Interviewer: The target is a cupin domain protein from Bacillota, with this sequence: MIIGHKDDIEFVITQDPSVKGVAMKKIIGAEEGWDDYVMRIVKLEPNGNSFDHKHPWPHINYYIKGKGILTMEGEEFEVKEGGYTFVPAGKQHQWRNESDEVFEFICIVPKEGHQ

The starting design is a 94-residue minibinder: GNESEAERKRRRQRLVMRTREALAADSEENYRRFNQRGFDLYMEYLISGDKRKFRRKFIEHFYREAGSLVGFSDAQVEELVEEYTEIFRKIALI

The predicted pose of the binder on its target:
Amino acid sequence: MIIGHKDDIEFVITQDPSVKGVAMKKIIGAEEGWDDYVMRIVKLEPNGNSFDHKHPWPHINYYIKGKGILTMEGEEFEVKEGGYTFVPAGKQHQWRNESDEVFEFICIVPKEGHQ
Amino acid sequence: GNESEAERKRRRQRLVMRTREALAADSEENYRRFNQRGFDLYMEYLISGDKRKFRRKFIEHFYREAGSLVGFSDAQVEELVEEYTEIFRKIALI
């Protein structure tokens, strides 16, 4: 049995000119006994954005703090605390935080999406 | 050399920043397209496992798009490829 709190795990900031204000931390994966998937928490600072891209694995998301915008295949969706989304494999996507508060969400991917 | 790990990292990161500055001089879109193509090559590598092909294609891509804009040595280009490989790995996480 694994029990913990997200605030006891440190975020790792993504250092790249193509993204802004993005950090992530792994919560549960193979080290905890969940071999095929990884649960992460993603944080976007105000005015932050992820890379606009596609890849051959999906995202399963639950939004835990604040609000943001998910763009998928050119269509924008507001996402906020209590919401959930599924981004299918191969779909172009990007998250943005246009608010003045921190935006955080759970992101579950298959293990190939967390190398 | 006598270069510390931190000094080496900063120097190599400057190669990335100089590449961005050169490509984005007229438009940030030039750099975005450069990275999009590079990321697509990285995805091909993840699927195939063929790292040598990724390195060769990315080097060709770099010289095509930025070779006349920056005067990097072959050794600097090899270091740049390593830096962009890590950048694309991190980008792929999200």

Where do the two meet?

Designer: All structures and binding effects here are computed predictions, not laboratory measurements. The binder's second helix lies against target Phe51, His53, His55 and Trp57, while its first helix reaches target Pro17. Its fourth helix and terminal residue meet a surface that includes target Asp16, Met24, Arg40, Trp57, Trp95 and Gln115.

Interviewer: How does Leu93→Phe in the binder fare?

Designer: Predicted affinity decreases. Leu93, in the fourth helix, rests against target Met24 and His114, and its backbone hydrogen-bonds to target Arg40. With phenylalanine the binder has no reliable placement, perhaps because a broad, rigid ring fits this space poorly.

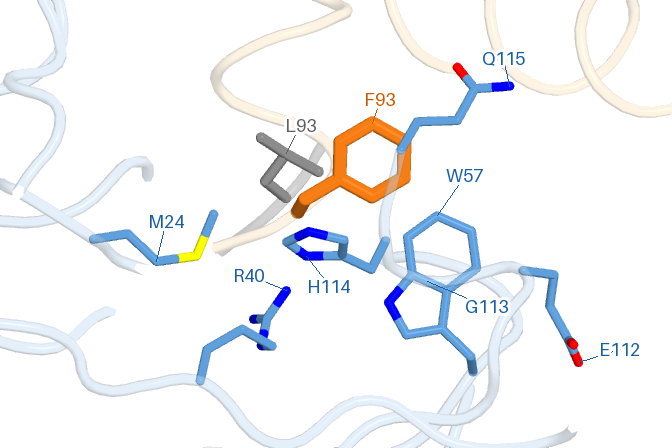
Leu93→Phe near target Met24, Arg40 and His114, with the old side chain gray, the new one orange and the target's residues blue. Throughout, dashed lines are the polar contacts of just the one model drawn; the text follows the consensus of the predictions, so the two can differ.

Interviewer: What about Arg32→Leu?

Designer: This variant is expected to be a stronger binder. Arg32, in the second helix, has no steady partner on the target, whereas leucine just grazes target Ser18. So faint a contact hardly explains the gain. The variant becomes the best design so far, and the next substitutions are made on it.

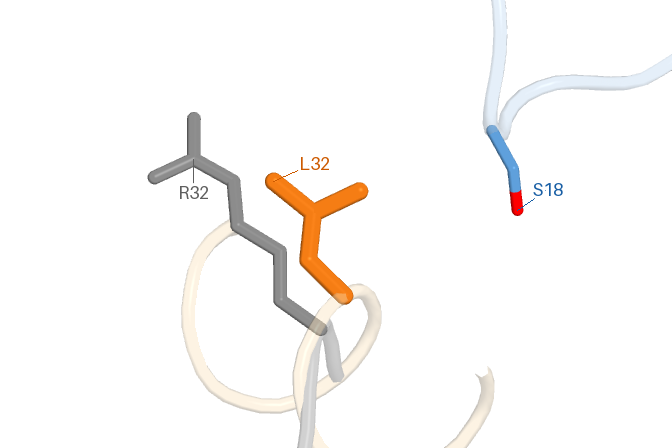
Arg32→Leu beside target Ser18.

Interviewer: And Ala92→Glu?

Designer: It is predicted to be very harmful. The methyl group of Ala92, in the fourth helix, sits against target Trp57, and with glutamate no dependable complex emerges. A longer, charged side chain probably lacks room beside that ring.

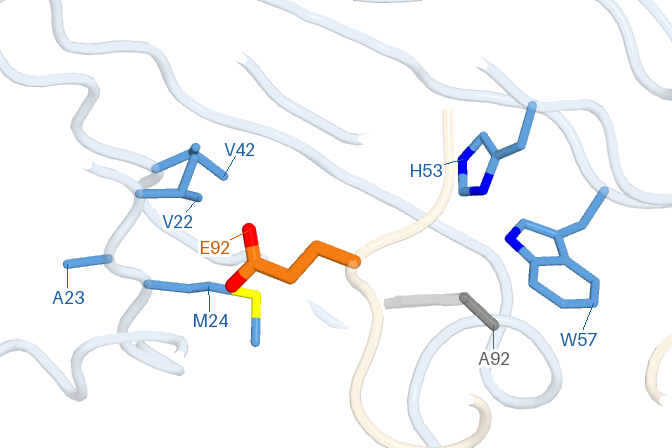
Ala92→Glu laid onto the earlier design's pose, near target Met24, His53 and Trp57.

Interviewer: What does Arg20→Leu do?

Designer: Predicted affinity decreases sharply. Arg20 extends from the first helix to lie against target Pro17, and the leucine variant cannot be placed with confidence. Leucine may lack the reach or the flat surface to cover the proline ring.

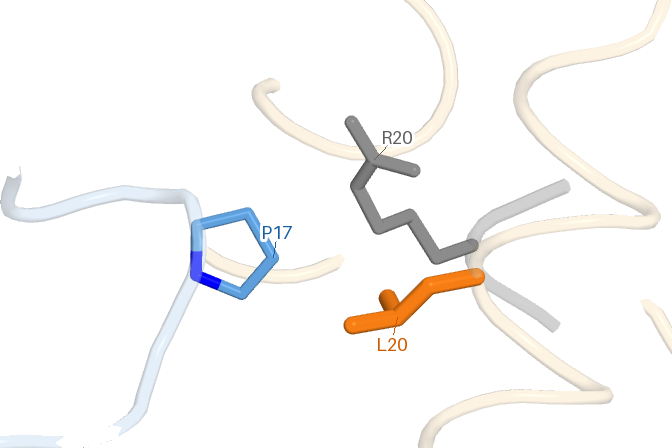
Arg20→Leu beside target Pro17.

Interviewer: How about Ala92→Ile?

Designer: That is expected to be a much weaker binder. Alanine's contact with target Trp57 gives way to an uncertain binding arrangement. Since isoleucine is uncharged, this result and the glutamate one together suggest that size is the problem.

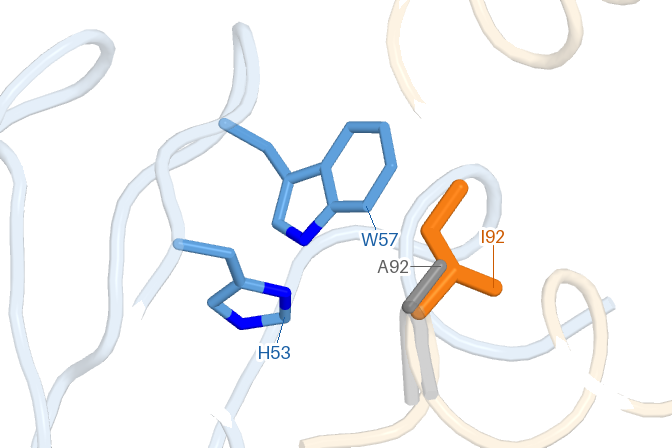
Ala92→Ile near target His53 and Trp57.

Interviewer: What happens with Ile87→Arg?

Designer: There is a large decrease in predicted affinity. Ile87, in the fourth helix, leans on target Asp16. Arginine could in principle form a salt bridge there, yet the variant has no well-defined position on the target. A nearby opposite charge helps only if the geometry lets the pair meet.

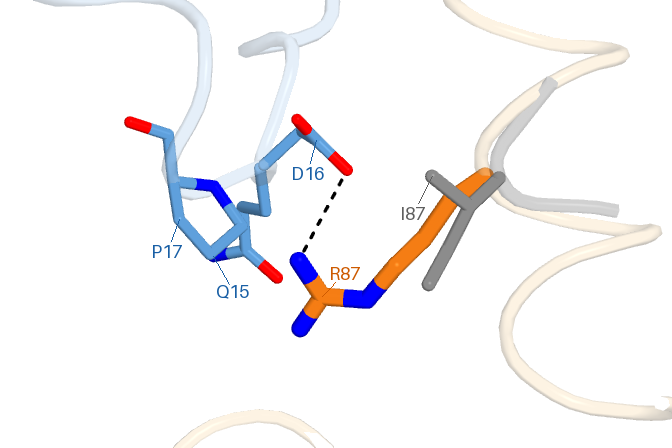
Ile87→Arg near target Gln15, Asp16 and Pro17.

Interviewer: And Ile94→Thr, at the binder's tip?

Designer: It is predicted to be harmful. In the best design so far, Ile94 nestles among target Met24, Val42 and Trp95, with a backbone hydrogen bond to target His59. Threonine keeps that bond and adds one from its backbone to target His93, but loses the nonpolar contacts. The added bond apparently cannot make up for an underfilled pocket.

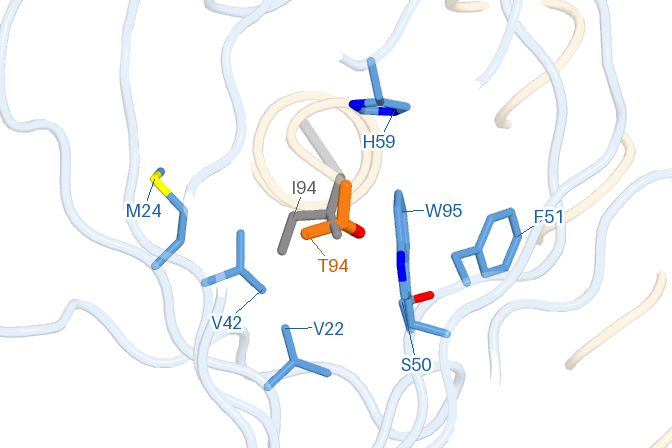
Ile94→Thr among target Met24, Val42, His59 and Trp95.

Interviewer: What comes of Asn35→Val?

Designer: The variant is expected to be a weaker binder. Asn35, in the second helix, hydrogen-bonds to target Ser18 and touches target Phe51. Valine still meets the ring, but its side chain cannot hydrogen-bond. Binder Gln36 also loses its bond to the backbone of target Asp52, so the cost plausibly lies in these polar links.

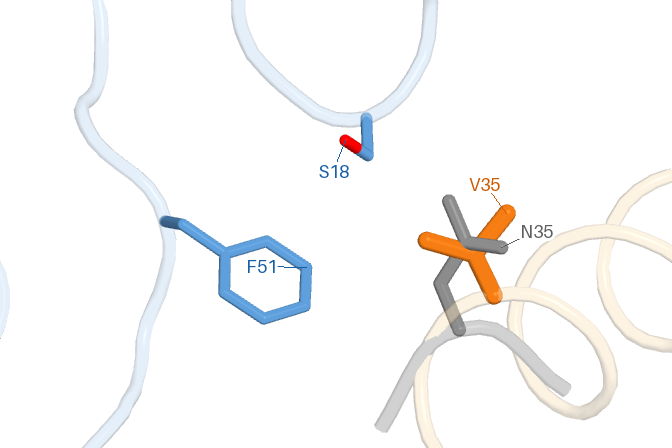
Asn35→Val near target Ser18 and Phe51.

Interviewer: How does Leu93→Val compare?

Designer: Predicted affinity decreases. Valine retains leucine's contacts with target Met24, His114 and Arg40. Next door, however, binder Ile94 loses its backbone bond to target His59 and its contact with target Trp95. A shorter side chain that branches close to the backbone may shift the binder's tip.

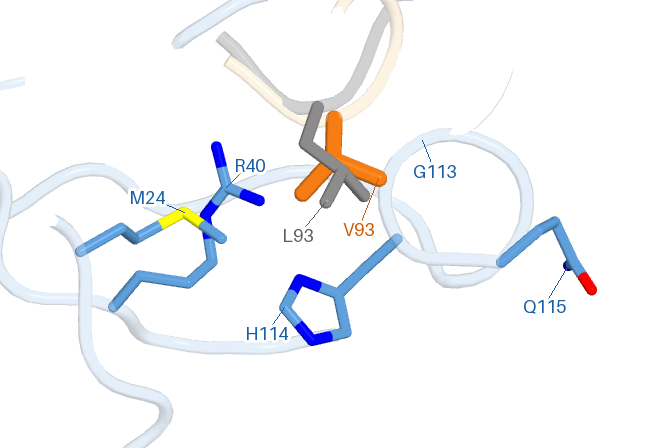
Leu93→Val near target Met24, Arg40 and His114.

Interviewer: What about Ile87→Lys?

Designer: It is predicted to be very harmful. Where isoleucine lies against target Asp16, lysine, like arginine, leaves the complex unresolved. This position seems to suit a compact nonpolar side chain better than a long, positive one.

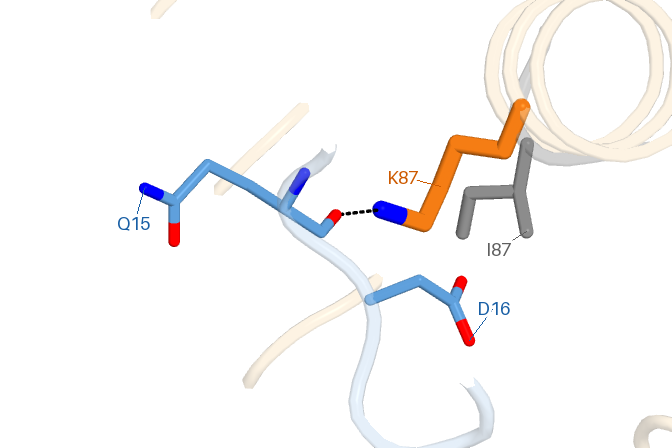
Ile87→Lys near target Gln15 and Asp16.

Interviewer: And Ala92→Lys?

Designer: Predicted affinity decreases steeply, and no trustworthy arrangement replaces the one with alanine against target Trp57. Negative, nonpolar and positive replacements all fare badly, and all are larger than alanine, which points to a tight space.

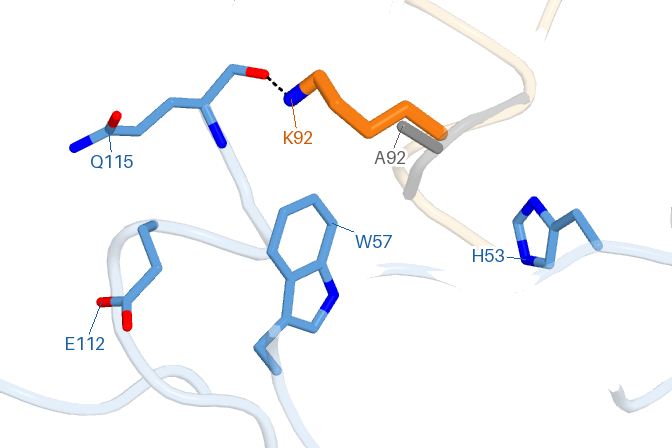
Ala92→Lys near target His53, Trp57 and Glu112.

Interviewer: What is the effect of Ile91→Lys?

Designer: This variant is expected to be a far weaker binder. Ile91, in the fourth helix, presses against target Phe51, and with lysine the binder's position becomes uncertain. Burying a charge means stripping away its water, a cost this site probably does not repay.

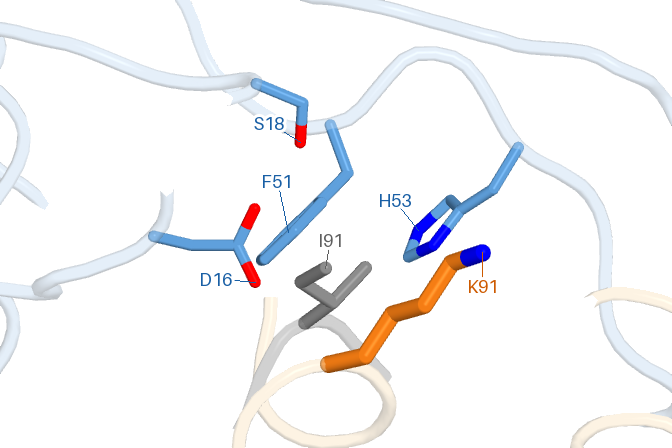
Ile91→Lys near target Asp16, Phe51 and His53.

Interviewer: How does Ile47→Ser do?

Designer: Predicted affinity decreases. Ile47, in the second helix, touches target Pro56, while serine makes no lasting contact, presumably being too small and polar to cover the ring. Binder Ile94 also loses touch with target Trp95, so the effect may extend across the interface.

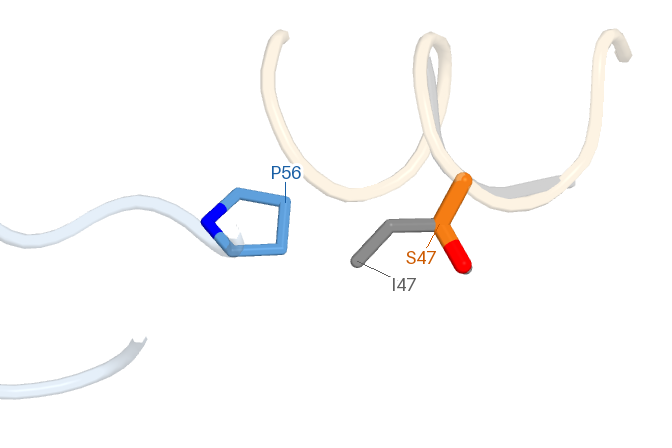
Ile47→Ser beside target Pro56.

Interviewer: What about Arg89→Tyr?

Designer: The substitution is predicted to be very harmful. Arg89, in the fourth helix, lies along target Gln115 and hydrogen-bonds to its backbone. The tyrosine variant has no convincing bound position. A stiff ring may be unable to reproduce the bond made by arginine's flexible, positively charged side chain.

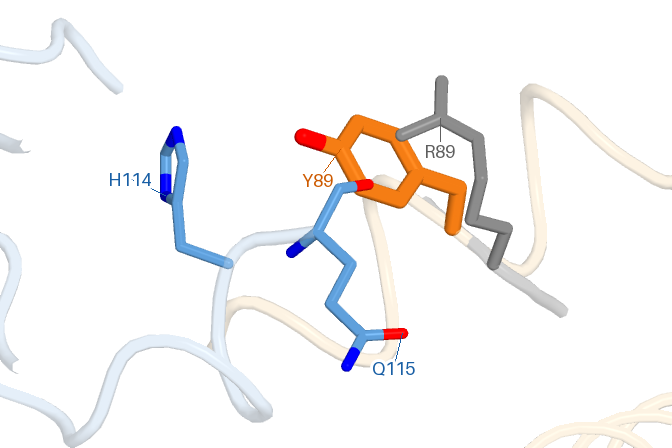
Arg89→Tyr near target His114 and Gln115.

Interviewer: And Leu93→Met?

Designer: It is predicted to be harmless, with affinity about unchanged. Methionine preserves the contacts with target Met24 and His114 and the backbone bond to target Arg40, though binder Ile94 slips away from target Trp95. Its flexible chain may mimic leucine better than valine or phenylalanine can. With no gain, Leu93 stays.

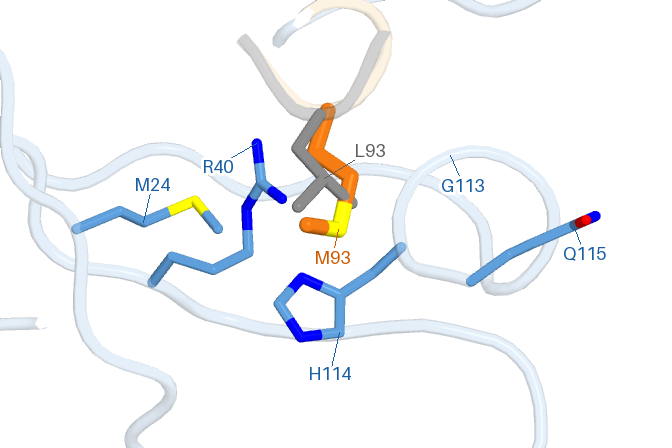
Leu93→Met near target Met24, Arg40 and His114.

Interviewer: What happens with Arg20→Tyr?

Designer: Predicted affinity increases. Tyrosine keeps the contact with target Pro17, which binder Met17 now also touches, and binder Tyr31 meets target Asp16. Aromatic rings often stack well on proline, and a flat group at a suitable distance may be what tyrosine and arginine offer and leucine lacks. The best design so far now carries Arg20→Tyr/Arg32→Leu.

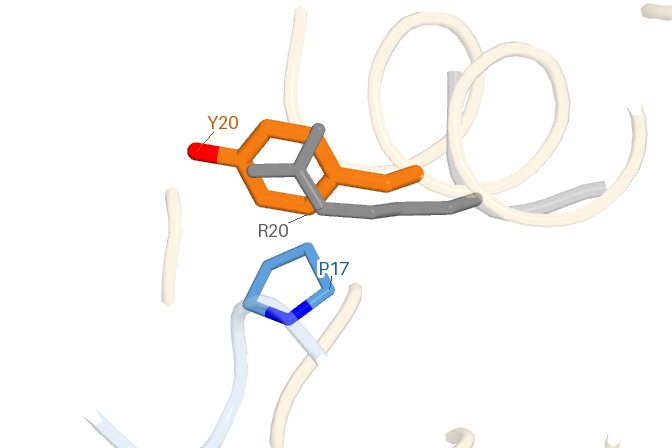
Arg20→Tyr beside target Pro17.

Interviewer: How about Met43→Ser?

Designer: That is expected to be a much weaker binder. Met43 stretches from the second helix across target His55 and Trp57, and with serine the complex cannot be modelled reliably. A short, polar side chain likely leaves those rings uncovered.

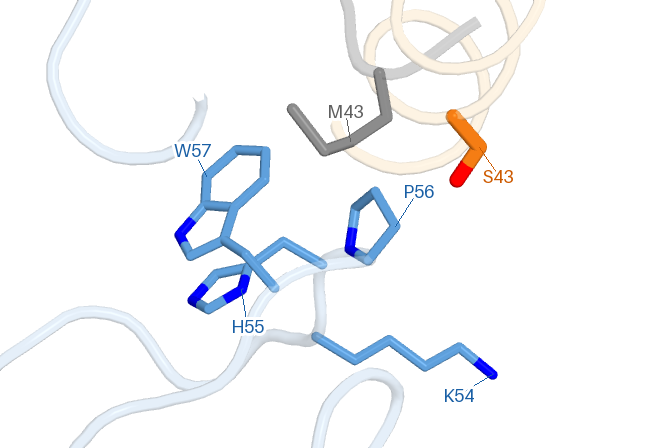
Met43→Ser laid onto the earlier design's pose, near target His55, Pro56 and Trp57.

Interviewer: What does Lys90→Phe do?

Designer: Predicted affinity increases greatly. Lys90, in the fourth helix, only brushes target Val12, Ile13 and Thr14. Phenylalanine settles against them and also reaches target Val22, suggesting that its ring fills a largely nonpolar patch. Elsewhere, binder Gln13 gains contact with target Gln15 and binder Ile91 with target Val19, although binder Leu46 parts from target Trp57. The substitution is kept.

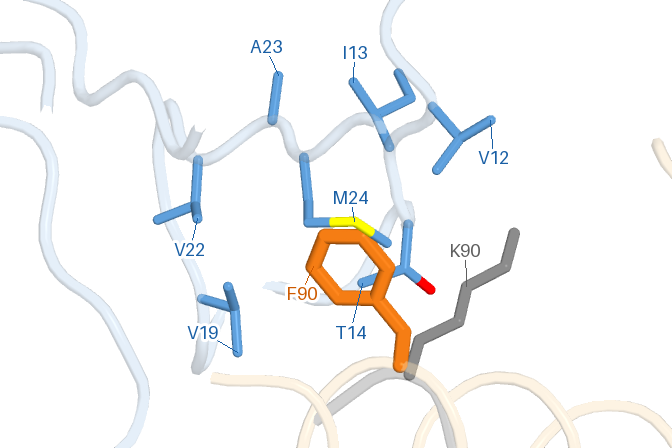
Lys90→Phe near target Val12, Ile13, Thr14 and Val22.

Interviewer: Which design ranks highest overall?

Designer: The one with Arg20→Tyr/Arg32→Leu/Lys90→Phe. It is expected to be a much stronger binder than the starting design, and its interface is predicted with confidence. Its sequence is: GNESEAERKRRRQRLVMRTYEALAADSEENYLRFNQRGFDLYMEYLISGDKRKFRRKFIEHFYREAGSLVGFSDAQVEELVEEYTEIFRFIALI

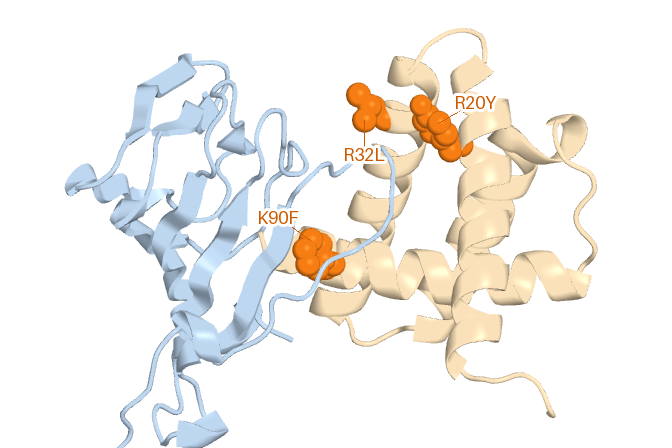
The whole final complex, with the target pale blue, the binder pale orange and the side chains of Arg20→Tyr/Arg32→Leu/Lys90→Phe as orange spheres.

Interviewer: So what does this target want from a binder?

Designer: The predictions favor a closely fitted, mostly nonpolar stretch at the binder's end. That means Phe90 on the patch around target Val12 and Val22, Ile91 against target Phe51, and a small Ala92 beside target Trp57. Position 93 takes leucine or methionine, and Ile94 fills the pocket of target Met24, Val42 and Trp95. Just before this stretch, Ile87 is preferred beside target Asp16, and Arg89 for its bond to the backbone of target Gln115.

On the other helices, they favor sizeable nonpolar side chains at binder positions 43 and 47, facing target His55 to Trp57. Along the target loop from Asp16 to Ser18, they favor an aromatic Tyr20, a hydrogen-bonding Asn35 and, for less clear reasons, Leu32.

They disfavor enlarging Ala92, putting a positive charge at 87 or 91, and using small polar residues at 43, 47 or 94. Adding nonpolar character does not suffice either: leucine at 20, valine at 35, tyrosine at 89, and valine or phenylalanine at 93 all lower predicted affinity.